The starting design is an 87-residue helical minibinder with a proline-rich N-terminus, and it has no reliably predicted position on its target, an MPN domain-containing protein from a Candidatus Rokubacteria bacterium. Every structure and outcome here reflects a computed view of the interface, with nothing measured at the bench.

Target sequence: MKATDDDKEHFWAIFLNTQNYYLMHTLVSIGTQSSALVHAREVLGPAVREGAASIILVHNHPSGDPTPSREDIRLTRQLADGARLLDLEIHDHVIIGNGTERWVSLKERGLLS

Starting design: PPPPPPPTAEEVILYLAFSFFAPREVREEALRAIRRAMRRRRRRRGGEPPEVVDPAAVFRAAVRAYRRDPESGLRALERLERLLRRR

Co-folded model of the target and the binder:
């Protein structure tokens, strides 16, 4: 009943090479609104260091509502702009609603740019 | 011995999907089972490159399995682990 209230927002980045082999994934942030606490350099810096060609972003909403926040959209746009300059691709940003079967793909919503 | 091969992008996406869909009381067991299955599968496959990376398609499939029956979702994870052990 209240079990999901203890969950925090976790923001992951998955890095892939040019052949779509997995290189690593990293937990970029944990917090009440982790996307608001994430700067683009905290995703793109490690991506460059690891030699990534592409990135998949995933984070959860403890509320269960996967609707992208203003901060989620802002961060995604910043990441898309930065990735373009660095010749990196963002495959998608997926948001998961905790304890539910709801999720959102920002690519499918036209929000990756 | 050499380190196990890394997971595929699809395996990591499945891990993340089920880490939040599974009921809290069984979530940690499901995550452990997924990690074991992914490690064993990687070892047998030798790191085969993925042909398609479509995170939304993977999440959609995970939701369909979970929606059919949450307990079935856990059984599906155990079955996947079993299949990955066999090669």
């Amino acid at each position: 009943m209240k079990a999901t209230d203890d969950d925090k927002e976790h923001f992951w980045a998955i890095f892939l090479n040019t052949q779509n082999y997995y290189l690593m994934h990293t937990l970029v942030s944990i917090g009440t609104q982790s996307s608001a606490l994430v700067h683009a350099r905290e995703v793109l810096g490690p991506a460059v260091r690891e030699g990534a060609a592409s990135i998949i972003l995933v984070h959860n909403h403890p509320s269960g509502d996967p609707t992208p926040s203003r901060e989620d959209i802002r961060l995604t746009r910043q990441l898309a702009d930065g990735a373009r300059l660095l010749d990196l691709e963002i495959h998608d940003h997926v948001i998961i609603g905790n304890g539910t079967e709801r999720w959102v793909s920002l690519k499918e919503r036209g929000l990756l740019s | 011995p050499p380190p196990p091969p890394p997971p595929t992008a699809e395996e990591v996406i499945l891990y993340l999907a089920f880490s939040f869909f599974a009921p809290r009381e069984v979530r940690e067991e499901a995550l452990r089972a997924i990690r074991r299955a992914m490690r064993r599968r990687r070892r047998r496959r030798g790191g085969e490159p993925p042909e398609v990376v479509d995170p939304a398609a993977v999440f959609r499939a995970a939701v369909r399995a979970y929606r059919r029956d949450p307990e079935s979702g856990l059984r599906a994870l155990e079955r996947l682990e079993r299949l990955l052990r066999r090669r």

Each trial makes replacements in the parent sequence, the best design up to that point, and is compared with it.

## Trial 1: Position 21

With F21M, the modelled interaction gets stronger. The binder now settles into a defined position, with M21 in helix 1 resting against target W103. A flexible methionine may fit where a rigid ring cannot, although the start offers no dependable contacts for comparison. F21M is carried forward.

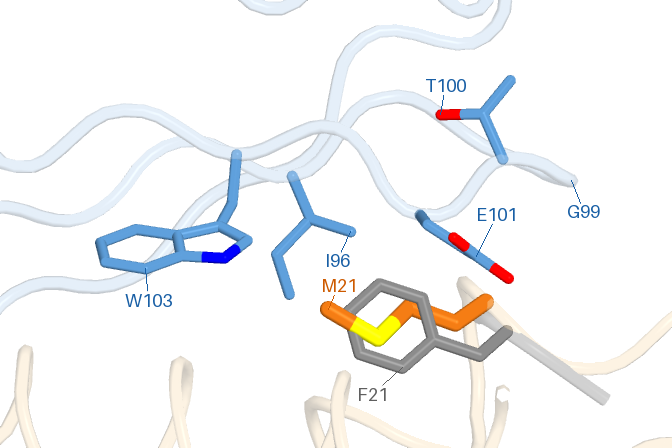
F21M near target E101 and W103, with the old side chain gray, the new one orange and target residues blue. Each close-up shows one of several predicted models, with close polar atoms joined by dashes; the description keeps to bonds found in a majority of the models.

## Trial 2: Positions 12, 31, 52 and 60

V12S/L31T/V52R/R60V underperforms badly in silico, losing its defined placement. In the parent sequence, V12 of helix 1 nestles against target I14, Y22 and H25, while R60 of helix 3 lies against target W103 and forms a salt bridge with E108. Serine offers less nonpolar surface and valine has no charge, but the four replacements cannot be judged separately.

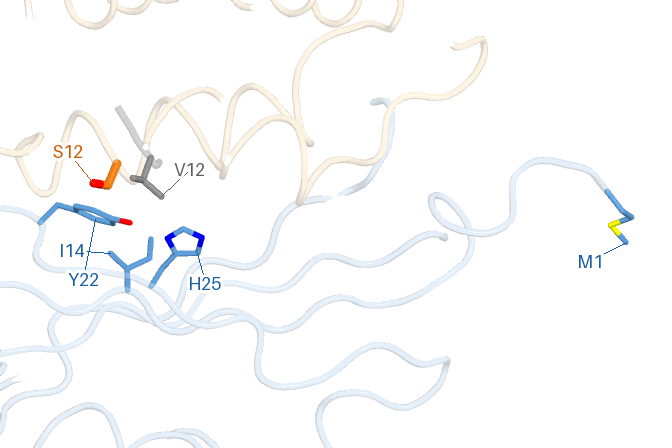
V12S beside target I14, Y22 and H25.

## Trial 3: Position 61

A61L leaves the modelled interaction essentially unchanged. Neither side chain at this helix 3 position keeps in touch with the target, so the extra bulk apparently adds nothing. Elsewhere, binder Y66 loses contact with target E101 at no evident cost. The parent sequence stays.

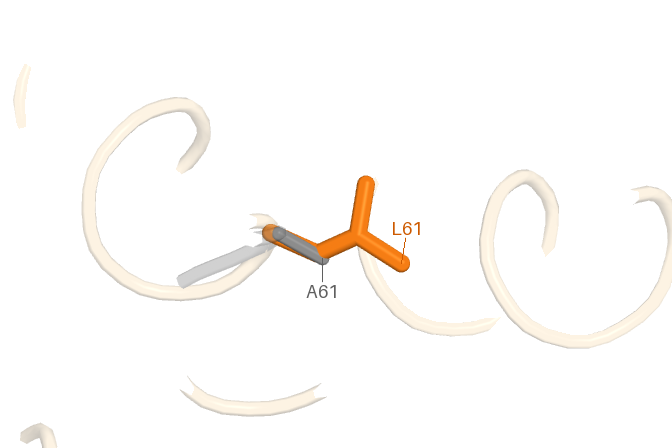
A61L, with no target residue close enough to draw.

## Trial 4: Positions 15, 21, 23 and 52

Under Y15L/M21L/P23R/V52P, the modelled interaction gets much weaker, and the binder's location becomes uncertain. Of the original residues, M21 meets target W103, loop residue V52 grazes target N20, and Y15 and P23 have no lasting partners. Branched leucine may fit less well than methionine, or moving prolines into and out of loops may disturb the backbone.

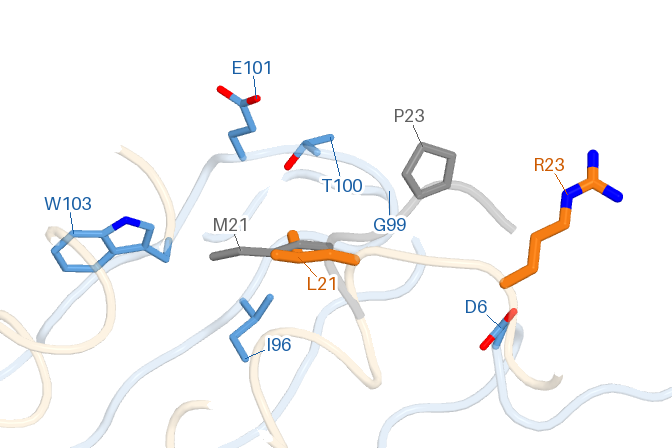
M21L and P23R, shown with target D6, E101 and W103.

## Trial 5: Positions 15, 21, 59 and 66

The variant Y15K/M21Q/F59V/Y66L falls far short of the parent sequence in silico. F59, in helix 3, covers a hydrophobic patch formed by target V94, I96 and W103, and valine would reach less of it. The binder residues touching target W103 and E101, M21 and Y66, change as well, so the loss of a clear binding mode has several possible causes.

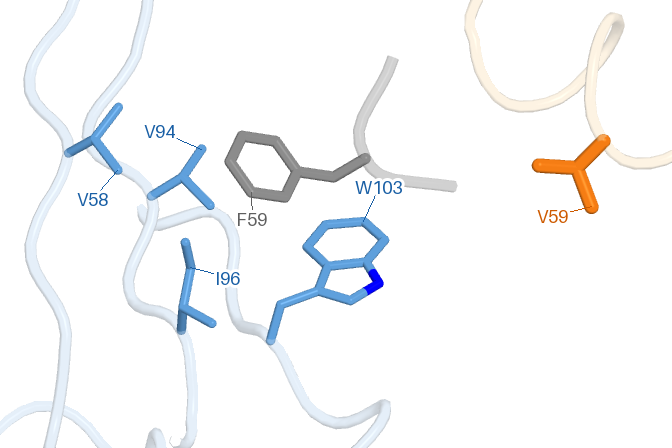
F59V overlaid on the parent sequence's pose, near target V94, I96 and W103.

## Trial 6: Positions 13, 15, 20 and 50

I13H/Y15L/F20L/P50L makes the modelled interaction far weaker, with no dependable docking. F20 in helix 1 normally sits among target H10, N60, I96 and N98, with its backbone hydrogen bonded to that of target G99. Leucine may fill this site poorly. Binder I13 and P50 make only glancing contacts, but their replacements, and that of Y15, could also contribute.

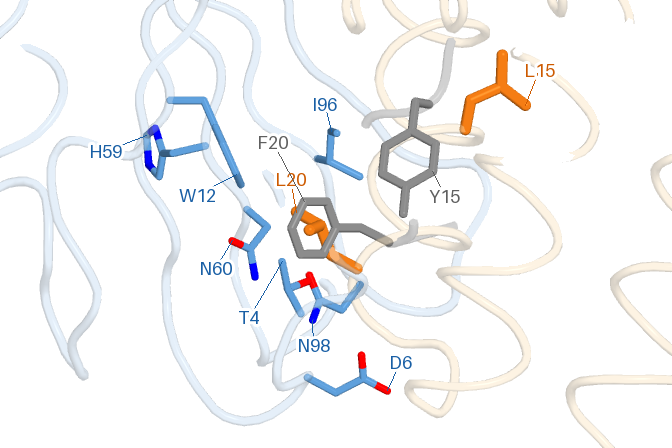
F20L and Y15L overlaid on the parent sequence's pose, near target W12, N60 and I96.

## Trial 7: Positions 15 and 59

Y15F/F59Y underperforms by a wide margin in silico. Removing one hydroxyl and adding another is enough to unsettle the predicted complex. Y59 would bring a polar group to target V94, I96 and W103, where burial is probably costly. However, every variant lacking binder Y15 has also fared poorly, so that residue may matter despite having no persistent target contact.

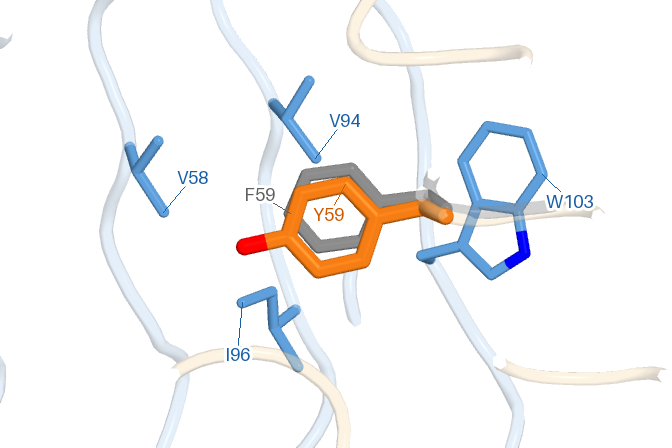
F59Y facing target V58, V94, I96 and W103.

## Trial 8: Positions 44 and 59

For R44E/F59M, the modelled interaction gets stronger. M59 covers the same target V94, I96 and W103 as phenylalanine, while position 44 in helix 2 stays out of the interface. Binder I13 now rests on target I56 and binder V53 gains a backbone hydrogen bond to target H91, though binder F20 loses target N98.

A pliable hydrophobic side chain may let the binder seat better, but the charge reversal at 44 could also help. Both replacements enter the parent sequence.

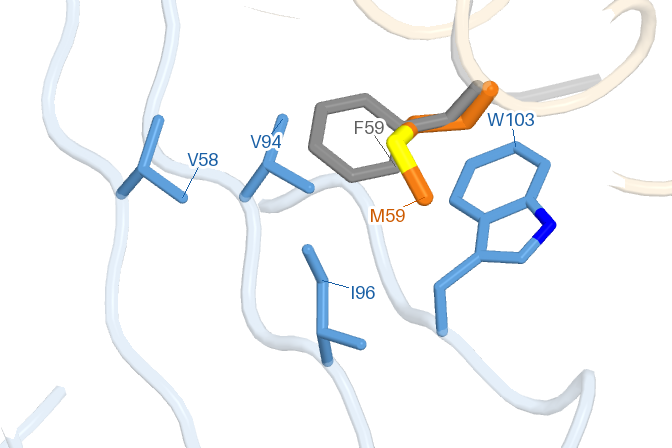
F59M facing target V58, V94, I96 and W103.

## Trial 9: Positions 19 and 59

S19E/M59A performs far worse in silico and has no settled orientation. S19 in helix 1 has no regular target partner to lose, whereas alanine cannot span target V94, I96 and W103 as M59 does. An unfilled hydrophobic patch is the likelier explanation, though the pair is tested together.

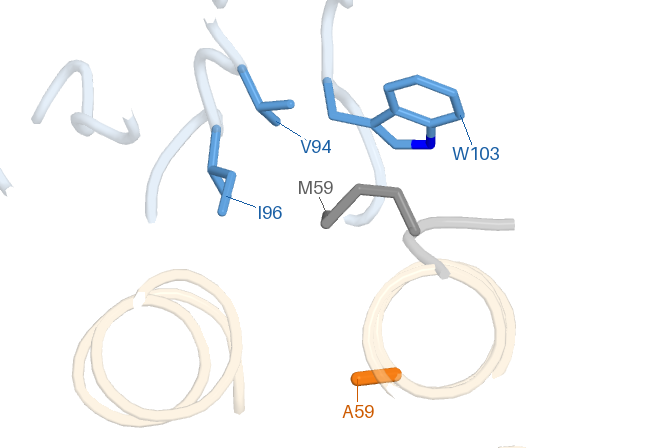
M59A overlaid on the parent sequence's pose, near target V94, I96 and W103.

## Trial 10: Position 74

After L74E, the modelled interaction holds about level. This helix 4 position engages the target with neither side chain. The backbone hydrogen bond from binder V53 to target H91 disappears, suggesting that it is dispensable. L74 is retained.

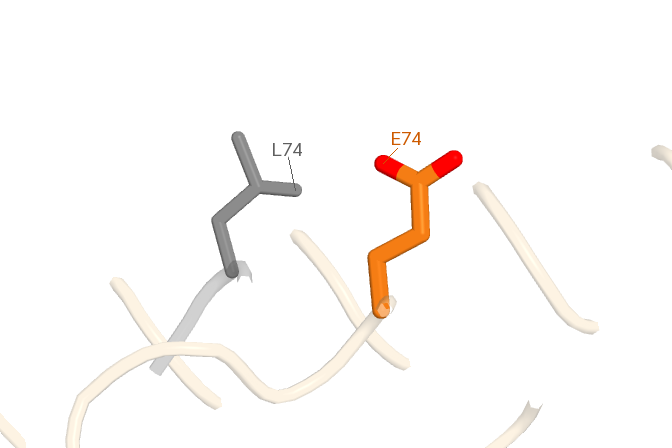
L74E with the old binder overlaid on the new pose and no target residue in range.

## Trial 11: Position 60

R60N roughly matches the parent sequence in silico. Asparagine still leans on target W103 but gives up the salt bridge to target E108. That ion pair seems to add little, perhaps because water competes for both charges. The parent sequence keeps R60.

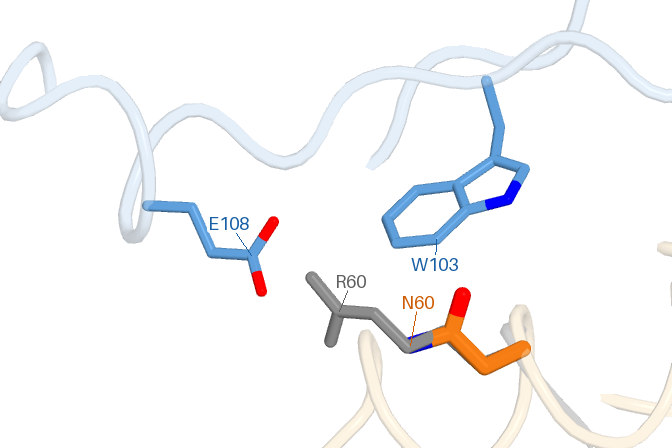
R60N beside target W103 and E108.

## Trial 12: Positions 20, 27, 47 and 49

With F20H/R27H/G47I/P49K, the modelled interaction weakens sharply, and the binder cannot be placed with confidence. Histidine puts a smaller, more polar ring where F20 meets target H10, N60 and I96. Helix 2 loses the arginine that pairs with target D6, and the loop beside target Y21 loses both glycine and proline, residues that often set a loop's shape. Any of these could be responsible.

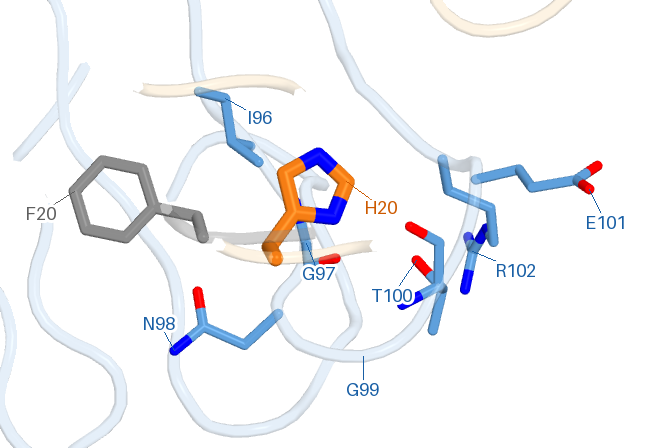
F20H near target I96, N98 and G99.

## Trial 13: Positions 9 and 12

A9R/V12T underperforms severely in silico, leaving the binding geometry unresolved. Both positions lie in helix 1, where A9 touches target L16 and V12 meets target I14, Y22 and H25. Arginine may be too large for the first site, and threonine, though shaped like valine, may be too polar for the second. The latter reading also fits the variant containing V12S.

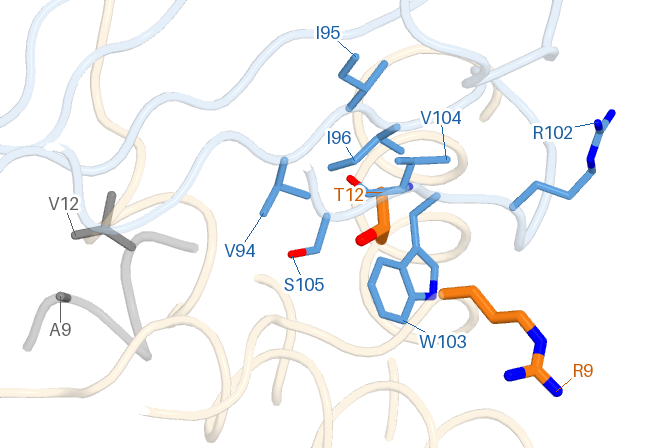
A9R and V12T overlaid on the parent sequence's pose, with target V94, I96 and W103 drawn.

## Trial 14: Positions 16, 53, 55 and 60

L16F/V53A/P55E/R60N gives a much weaker modelled interaction and no trustworthy placement. R60N is tolerated alone, which points toward the other replacements. Phenylalanine may crowd the space binder L16 occupies against target W12 and V58. Alanine shortens binder V53, which touches target L16 and N20. Glutamate replaces P55 beside target I56, H91 and D92, risking repulsion from that aspartate.

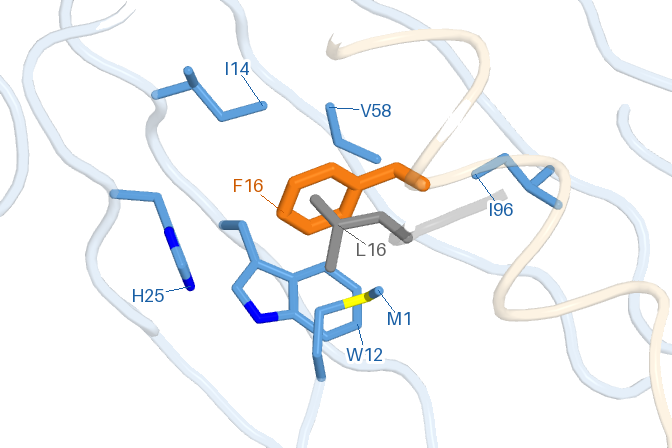
L16F near target W12, I14 and V58.

## Trial 15: Positions 56 and 64

A56S/R64E performs on a par with the parent sequence in silico. In helix 3, S56 keeps alanine's contacts with target W103 and E108 and adds a hydrogen bond to E108, while position 64 stays clear of the target. The new bond may only repay the cost of displacing water. Neither replacement is kept.

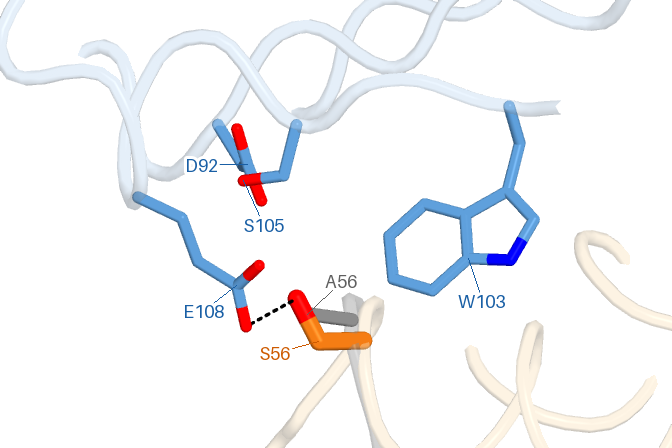
A56S beside target W103 and E108.

## Trial 16: Positions 10, 19, 48 and 66

E10H/S19E/E48A/Y66F outperforms the parent sequence in silico. Binder E19 reaches target T4 with a new hydrogen bond, and F66 lies against target E101 as tyrosine does. Binder positions 10 and 48 remain without consistent contacts. Binder V53 gains contact with target I56 but loses its backbone hydrogen bond to H91.

No single replacement can take the credit, and all four are kept. Tolerance of S19E here supports the inference that M59A causes the loss in trial 9.

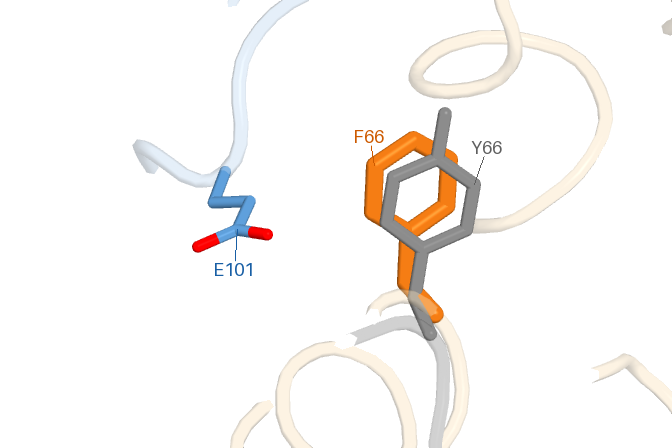
Y66F beside target E101.

## What the target wants

The best design overall comes from trial 16 and differs from the start by E10H/S19E/F21M/R44E/E48A/F59M/Y66F. Its modelled interaction is far stronger, and its interface is confidently predicted.

Final design: PPPPPPPTAHEVILYLAFEFMAPREVREEALRAIRRAMRRRRRERGGAPPEVVDPAAVMRAAVRAFRRDPESGLRALERLERLLRRR

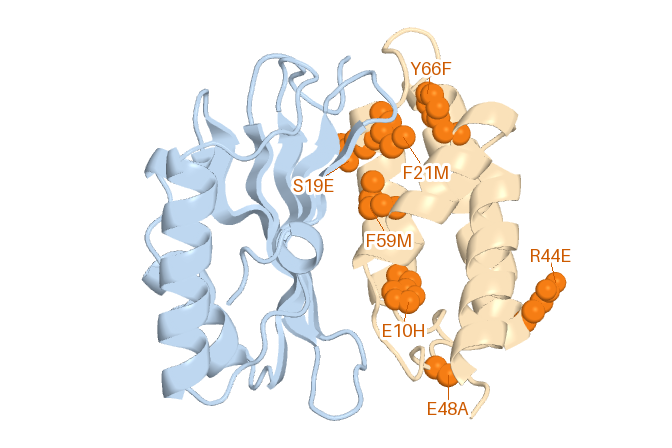
The final complex, with the target pale blue, the binder pale orange and side chains that differ from the start as orange spheres.

The predictions favor closely fitted nonpolar side chains from helices 1 and 3 against the target's strands. Binder position 59 appears to need a long hydrophobic residue over target V94, I96 and W103, with methionine in the best designs. Helix 1 supplies small A9 against target L16, nonpolar V12 against target I14, Y22 and H25, aliphatic L16 against target W12 and V58, and aromatic F20 among target H10, W12, N60 and I96. Methionine at binder position 21, which ends up against target E101, is the only gain traced to a single replacement. Binder P49, V53 and P55 extend the interface toward target Y21, I56 and D92.

Polar contacts complete the site: binder E19 with target T4, binder R24 and R27 with target D6, and binder R67 with target E101. Gaining or losing a bond to target E108 makes little predicted difference, as do replacements at binder positions 61, 64 and 74.

The predictions disfavor polar residues at binder positions 12 and 20, small or hydroxyl-bearing ones at 59, and added bulk at 9 and 16. They also suggest leaving binder Y15 alone. These cautions all come from combined replacements, so each remains an inference.